# Redesigning a minibinder for a DUF2528 family protein

The target is a DUF2528 family protein from Pseudoalteromonas.

Target sequence: MSNFERVIVTCNNDYEVTFAIDHSKINEAQWHQLNNFWIDAEDRLDEADGNVMTAVLVHLAKHCMCLQVTHDYNSYGVMSAFDCEKGEGQEGWPKMDGSQGILIQHCEPFEFVVDPDCDVTSKAIDAMPKLPRPSEEWL

Starting minibinder: SKARNMRKILAYFWMIDQFQGAKSPLSVKIAIDYLNEMKEIAEKGDEEMKEIYEEAKKIVEELIKNQ

Predicted structure:
Amino acid sequence: MSNFERVIVTCNNDYEVTFAIDHSKINEAQWHQLNNFWIDAEDRLDEADGNVMTAVLVHLAKHCMCLQVTHDYNSYGVMSAFDCEKGEGQEGWPKMDGSQGILIQHCEPFEFVVDPDCDVTSKAIDAMPKLPRPSEEWL
Amino acid sequence: SKARNMRKILAYFWMIDQFQGAKSPLSVKIAIDYLNEMKEIAEKGDEEMKEIYEEAKKIVEELIKNQ
């Protein structure tokens, strides 16, 4: 019934990135295109037990973590980094404001670990959530 | 701080590592930009930071060579 899904990637049981997915705007072939842009695509897919959305979102979460570290971004800053008009854009990635099917809803503050082990949980939701706020996580 | 700078160097290294084998001129340009950020940190950093920078440099040099 719902085309929307909340997906939480938890890395080292500590760092969480929360995504919201609009399945009416991104399909399996597009997930494979995103996965195949980067090295080790087959390994990521195998680690995700063939679930290509999971493979992509784990990789994206690791990238989001790096952006938080290199630029001191909050959730809004991370989301905006993928938009060539609001930020610099991220090669290989679409905008992450939900307009193309992927929203970065929240990046939890964390103790940084490079290339952590991640677990994924998900749940159907009734609507896409609001965008992260520009200033709330900076307070 | 030393710990904050180490986290930045490691984050840049991970992002550069993801570009291994890339052919796109834009990907190579981005990797070079990341390496330059690492260089600025490593020049003021300890031996470990310098070693990580040198490893990243090898990756970026290979990307450039394959252009």

All structures here are computer models, and the effects on binding are predicted from them rather than measured.

## Step 1: Q20R

What happens when the glutamine at position 20, in a loop of the binder, becomes arginine?

Prediction: The modelled interaction gets stronger. Both side chains rest against the target's I39, so the contacts do not explain the gain. The added positive charge may suit a target that is acidic overall. This design becomes the template, the best so far and the one on which the next replacement is made.

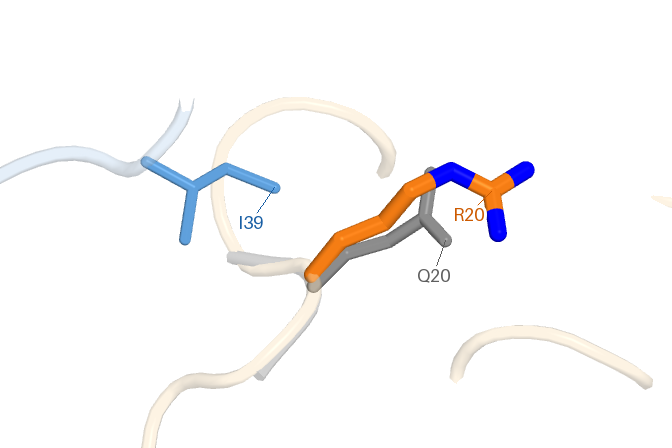
Q20R beside the target's I39, with the old side chain in gray, the new one in orange and the target's residues in blue. Throughout, dashed lines are the polar contacts of just the one model drawn; some don't hold up in repeat predictions, and the text doesn't count them.

## Step 2: L10V and R20L

How does the binder fare with a shorter valine at position 10 in its first helix and a leucine at loop position 20?

Prediction: It comes out far behind the template. L10 lies against the target's F112 and V114, while valine reaches only F112. In the loop, leucine gives up the charge and only grazes the target's I39. Either loss could matter, and neither replacement is kept.

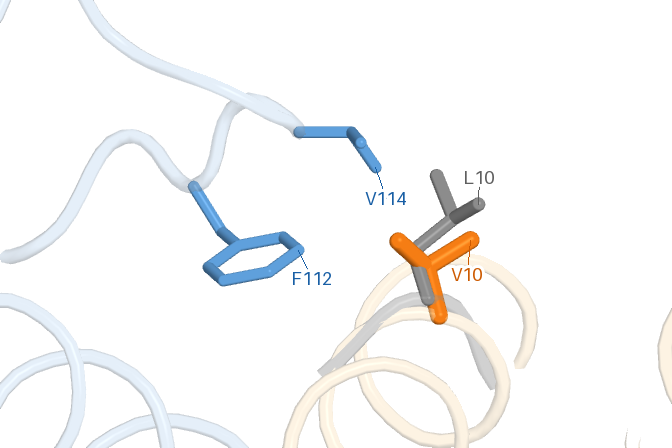
L10V with the target's F112 and V114.

## Step 3: M15V

What if M15, in the binder's first helix, becomes valine?

Prediction: The modelled interaction gets much weaker, so M15 stays. Methionine's long, flexible side chain lies across the target's H63, C66 and T70. The valine design has no reliable bound structure, so its contacts are unknown. A short, branched side chain plausibly cannot cover the same surface.

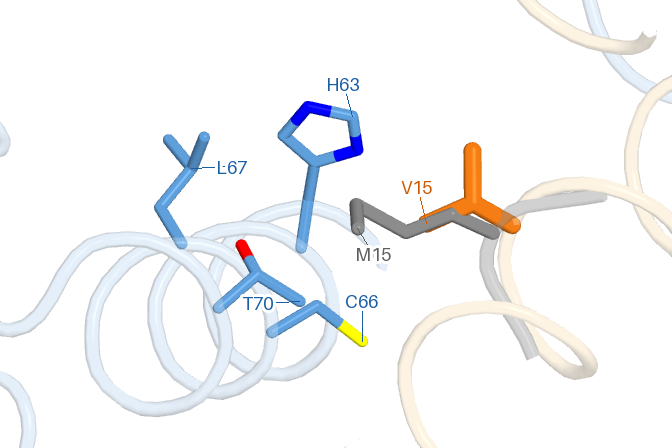
M15V near the target's H63, C66, L67 and T70.

## Step 4: Y12E and I30V

What comes of pairing glutamate at position 12 in the binder's first helix with valine at position 30 in its second?

Prediction: The pair falls far behind and is dropped. Glutamate still meets the target's T70, but offers a negative charge in place of a broad aromatic ring. Valine loses the steady contact that I30 makes with the target's E91, and the binder's S24 loses its hydrogen bond to that residue. The binder's W14 picks up the target's F112, apparently without making up the difference.

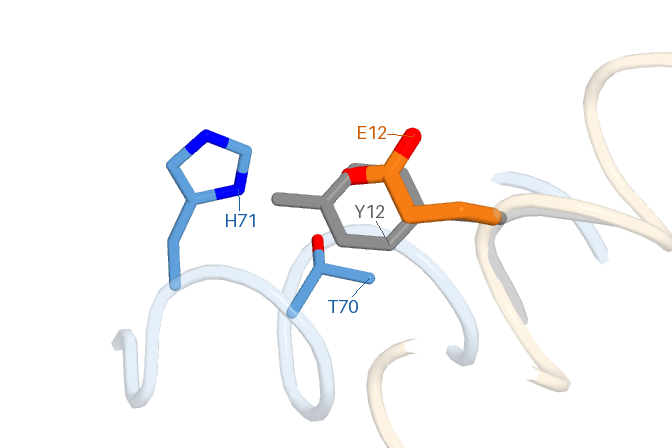
Y12E next to the target's T70 and H71.

## Step 5: K8Q

Does it matter if the binder's K8, in the first helix, becomes a neutral glutamine?

Prediction: Yes, the modelled interaction gets weaker. Lysine only brushes the target's V69, T70 and D72, whereas glutamine settles against V69 and hydrogen-bonds to its backbone. Elsewhere, binder Y34 gains a hydrogen bond to target Q90, and binder L10 leaves target F112. That lost packing, or the loss of positive charge near D72, may outweigh the new bonds. The template keeps K8.

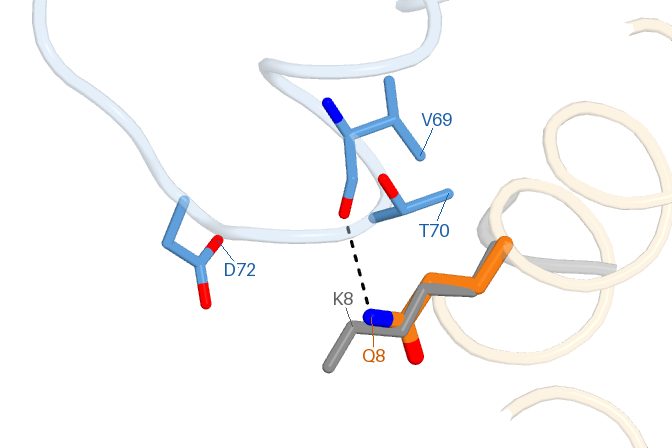
K8Q with the target's V69, T70 and D72.

## Step 6: R4K and A11V

What do lysine at position 4 and valine at position 11 do in the binder's first helix?

Prediction: They put the design far behind, and both are discarded. In the template, R4 forms a salt bridge with the target's D72, and A11 nestles against the target's C66 and V69. The new design cannot be placed on the target with confidence. Valine may be too bulky, or lysine may pair less well with D72, but this step cannot tell the two apart.

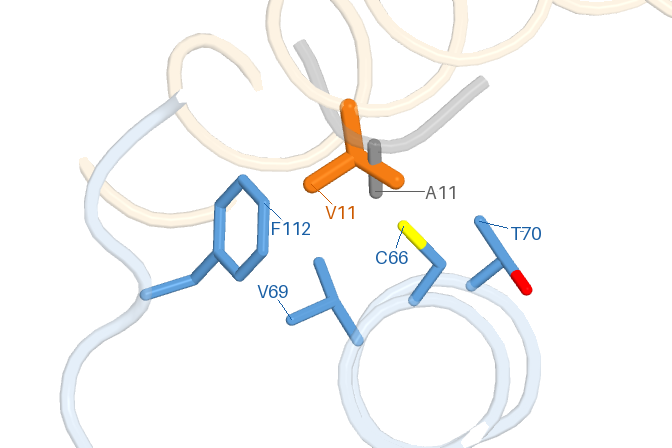
A11V among the target's C66, V69, T70 and F112.

## Step 7: M15Q

How does glutamine, close to methionine in length, do at binder position 15?

Prediction: The result is a much weaker modelled interaction. Glutamine keeps contact with the target's C66 but loses H63 and T70. Taken with the valine result, this suggests that the position needs both reach and a nonpolar surface. The template is unchanged.

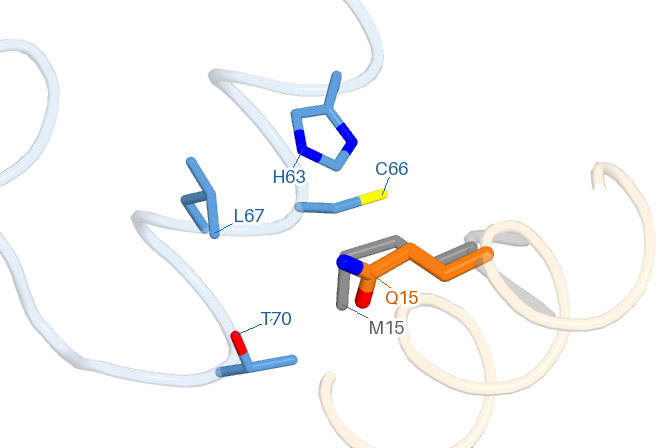
M15Q facing the target's H63, C66, L67 and T70.

## Step 8: M15R and R20Q

What if binder position 15 takes arginine while loop position 20 returns to glutamine?

Prediction: This design lands far behind and is set aside. R15 touches the target's C66 and hydrogen-bonds to its Q90, but gives up methionine's contacts with H63 and T70. Position 20 stays against the target's I39. The result fits a preference for nonpolar packing at position 15, although undoing step 1 probably contributes too.

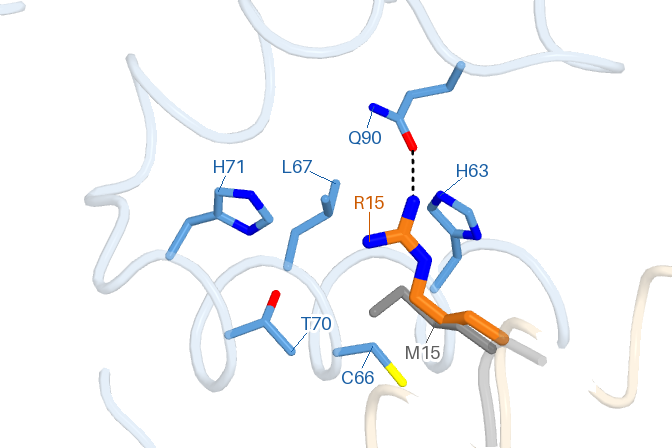
M15R with the target's H63, C66, L67, T70, H71 and Q90.

## Step 9: Y12Q and S27E

How does the binder respond to glutamine at position 12 and glutamate at position 27, one in each helix?

Prediction: Its modelled interaction becomes far weaker, and the template stands. Y12 normally leans on the target's T70, while S27 hydrogen-bonds to the target's E91 through both backbone and side chain. No trustworthy bound structure emerges for the new design. Repulsion between the added glutamate and E91 is one possible cause, and losing the tyrosine ring is another.

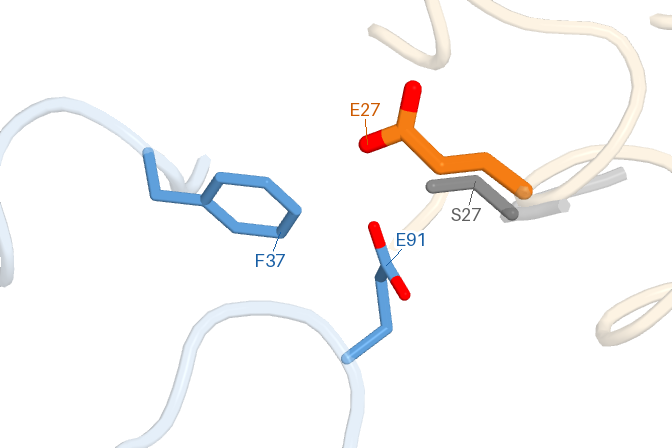
S27E near the target's F37 and E91.

## Step 10: I16V and L26S

What follows from valine at position 16 in the binder's first helix and serine at position 26 in its second?

Prediction: The pair comes out ahead and joins the template. L26 simply rests on the target's E91, whereas serine hydrogen-bonds to it, and a hydroxyl is a natural partner for an acidic residue. Position 16 has no consistent target contact before or after, and binder L10 loses touch with target F112. The new bond is a plausible source of the gain, though an indirect effect of I16V cannot be excluded.

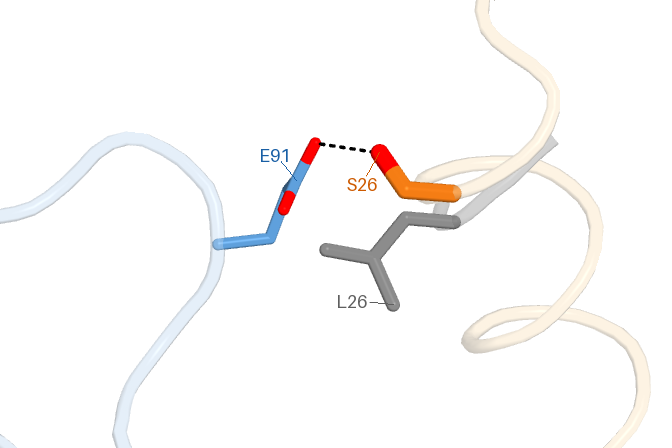
L26S beside the target's E91.

## Step 11: S24L and I30T

What happens with leucine at position 24 in the binder's loop and threonine at position 30 in its second helix?

Prediction: The modelled interaction strengthens, and both replacements are carried forward. In this template S24 only skims the target's E91, while leucine finds the target's F37, an aromatic surface suited to a nonpolar partner. T30 stays against E91, as isoleucine does, but is more polar. The binder's S27 also gains packing and a backbone hydrogen bond with E91. Either replacement, or both, may be responsible.

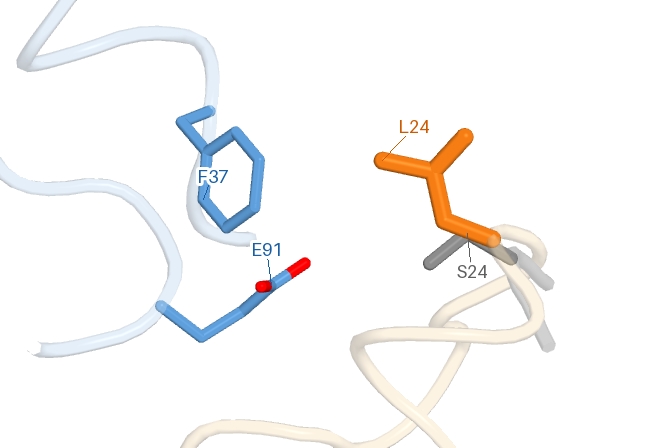
S24L with the target's F37 and E91.

## Step 12: K8I and Y12S

Where do isoleucine at position 8 and serine at position 12, a helical turn apart, leave the binder?

Prediction: Far behind the template, which keeps K8 and Y12. Here K8 sits against the target's V69 and Y12 against its T70, and their replacements make only glancing contact with that patch. The losses extend further: binder W14 leaves target V114 and D115, and binder T30 leaves target E91, although binder L10 regains target F112. Shortening these side chains may shift how the whole binder sits.

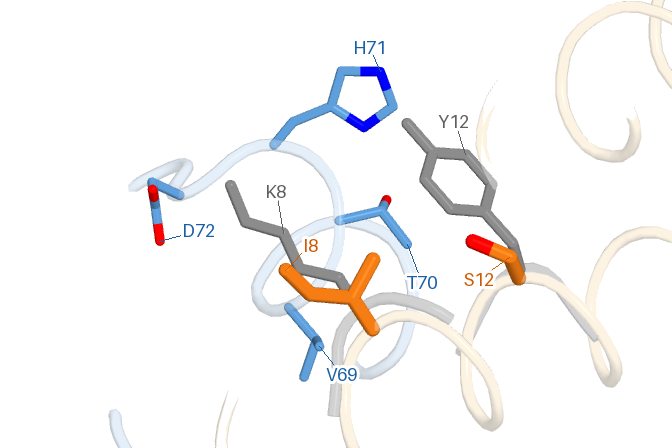
K8I and Y12S opposite the target's V69, T70, H71 and D72.

## Step 13: F19M

What if F19, at the end of the binder's first helix, becomes methionine?

Prediction: The modelled interaction weakens, so F19 remains. Phenylalanine touches both W38 and E91 on the target, while methionine keeps only W38. Both side chains are nonpolar, which suggests that the ring's broad, rigid shape is what lets it span these residues.

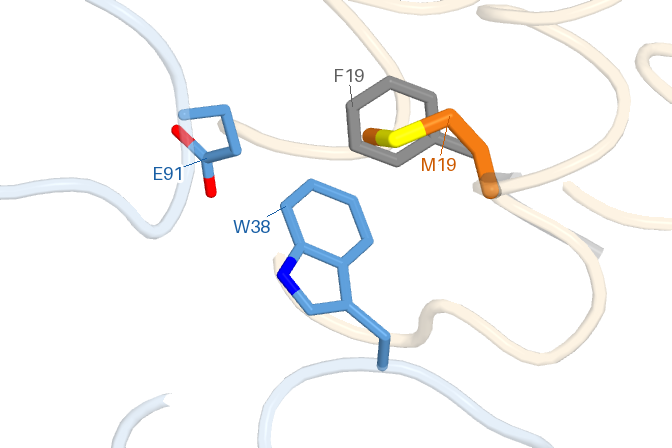
F19M near the target's W38 and E91.

## Step 14: R7H

How does histidine compare with arginine at position 7 in the binder's first helix?

Prediction: The two come out about level. Each lies against the target's F112, and each has a flat group that can rest on an aromatic ring. Histidine is usually uncharged, so a full positive charge seems unnecessary here. With no clear gain, the template retains R7.

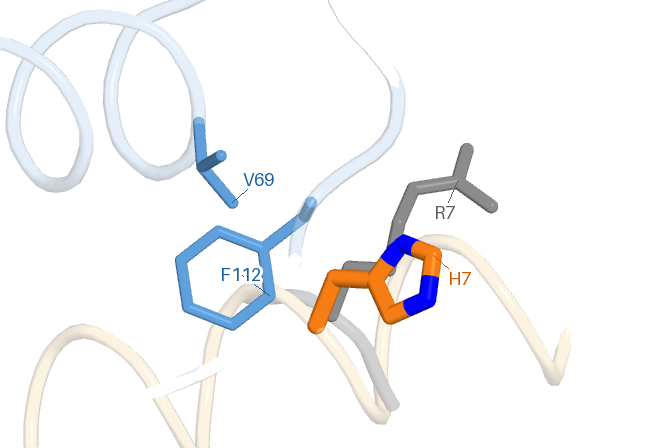
R7H with the target's V69 and F112.

## Step 15: R20F

What does an aromatic phenylalanine do at position 20 in the binder's loop?

Prediction: It makes the modelled interaction much weaker, and R20 stays. Arginine hardly meets the target's I39 in this template, while phenylalanine packs against it, so the contacts alone do not account for the drop. Arginine also outperforms glutamine, and the design containing leucine falls far behind, which hints that charge matters more here than nonpolar contact.

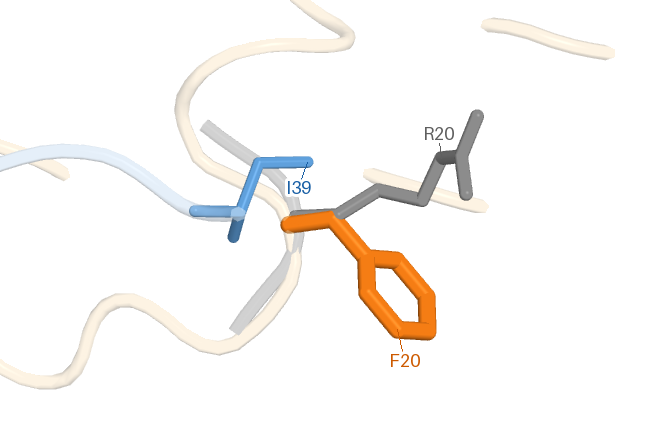
R20F next to the target's I39.

## Step 16: R7M and Y12R

What results when the binder's first helix carries methionine at position 7 and arginine at position 12?

Prediction: The design trails the template by a wide margin and is not kept. Position 7 shifts from the target's F112 to its E111. R12 maintains contact with the target's T70 and adds a hydrogen bond to its backbone, but binder W14 loses target D115. The cost may come from leaving F112, removing the tyrosine ring, or both. As in step 5, an extra hydrogen bond does not guarantee a predicted gain.

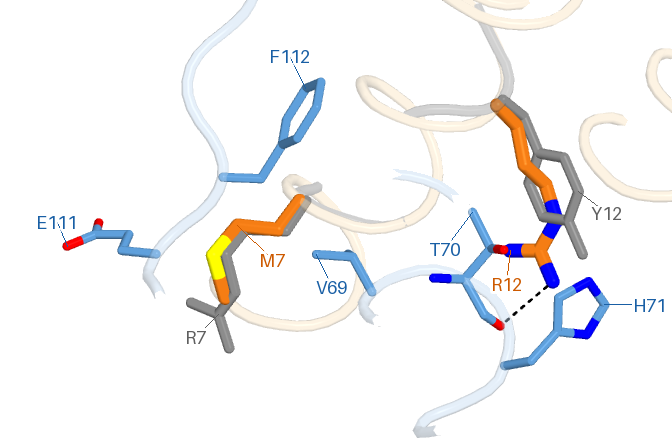
R7M and Y12R with the target's V69, T70, H71, E111 and F112.

## Step 17: Q18N and F19M

How does F19M fare when its neighbor in the binder, Q18, is shortened to asparagine?

Prediction: The modelled interaction is weaker than the template's, and neither replacement is adopted. Q18 lies against the target's W38 and H59; asparagine keeps W38 and hydrogen-bonds to H59. M19 now touches the target's E91 but misses W38, again covering only part of what phenylalanine spans. Since F19M alone also comes out behind, the effect of Q18N is unclear.

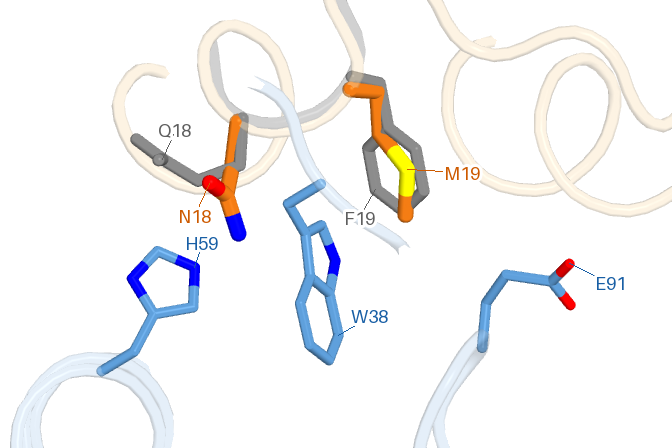
Q18N and F19M beside the target's W38, H59 and E91.

## The final design: I16V, Q20R, S24L, L26S and I30T

The best design overall is the template from step 11, which comes out far ahead of the starting minibinder in the prediction. Its interface is modelled with confidence.

Final sequence: SKARNMRKILAYFWMVDQFRGAKLPSSVKTAIDYLNEMKEIAEKGDEEMKEIYEEAKKIVEELIKNQ

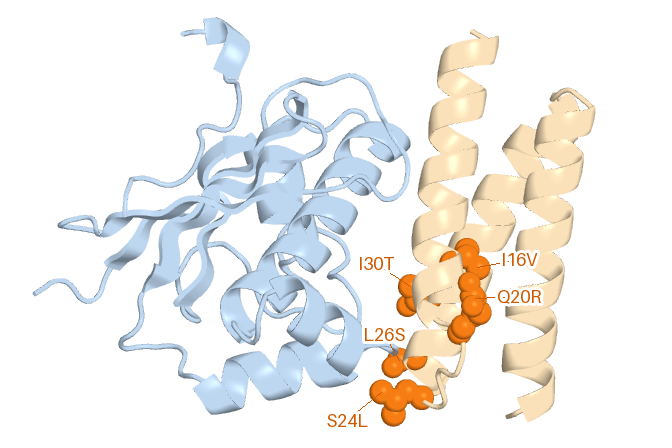
The whole final complex, with the target in pale blue, the binder in pale orange and the side chains that differ from the start as orange spheres.

## What this target wants from a binder

The predictions favor a first helix with a closely fitted, largely nonpolar face. The binder's small A11 sits against target C66, V69 and F112, and its L10 against V114. Binder W14, never replaced, spreads across target H59, K62, H63, C66, V114 and D115. The clearest preferences are for a long, nonpolar methionine at binder position 15, against target H63 and C66, and for phenylalanine at 19, spanning target W38 and E91.

Around that core, the favored binder keeps R4 paired with target D72, K8 on V69, Y12 on T70, and Q18 on W38 and H59. Every design that replaces Y12 falls far behind, though each carries a second replacement. Binder position 7 accepts arginine or histidine against target F112.

In the binder's loop and second helix, the predictions favor arginine at 20, leucine at 24 against target F37, and small hydroxyl-bearing residues at 26, 27 and 30 around target E91. Apart from position 20, that evidence comes from paired replacements.

The predictions argue against short or polar side chains at binder position 15, nonpolar ones at 20 and removing the lysine at 8. More tentatively, they discourage extra bulk at 11 and a negative charge beside the target's E91. A new hydrogen bond that comes at the expense of the first helix's packing or charge tends to be a poor trade in these models.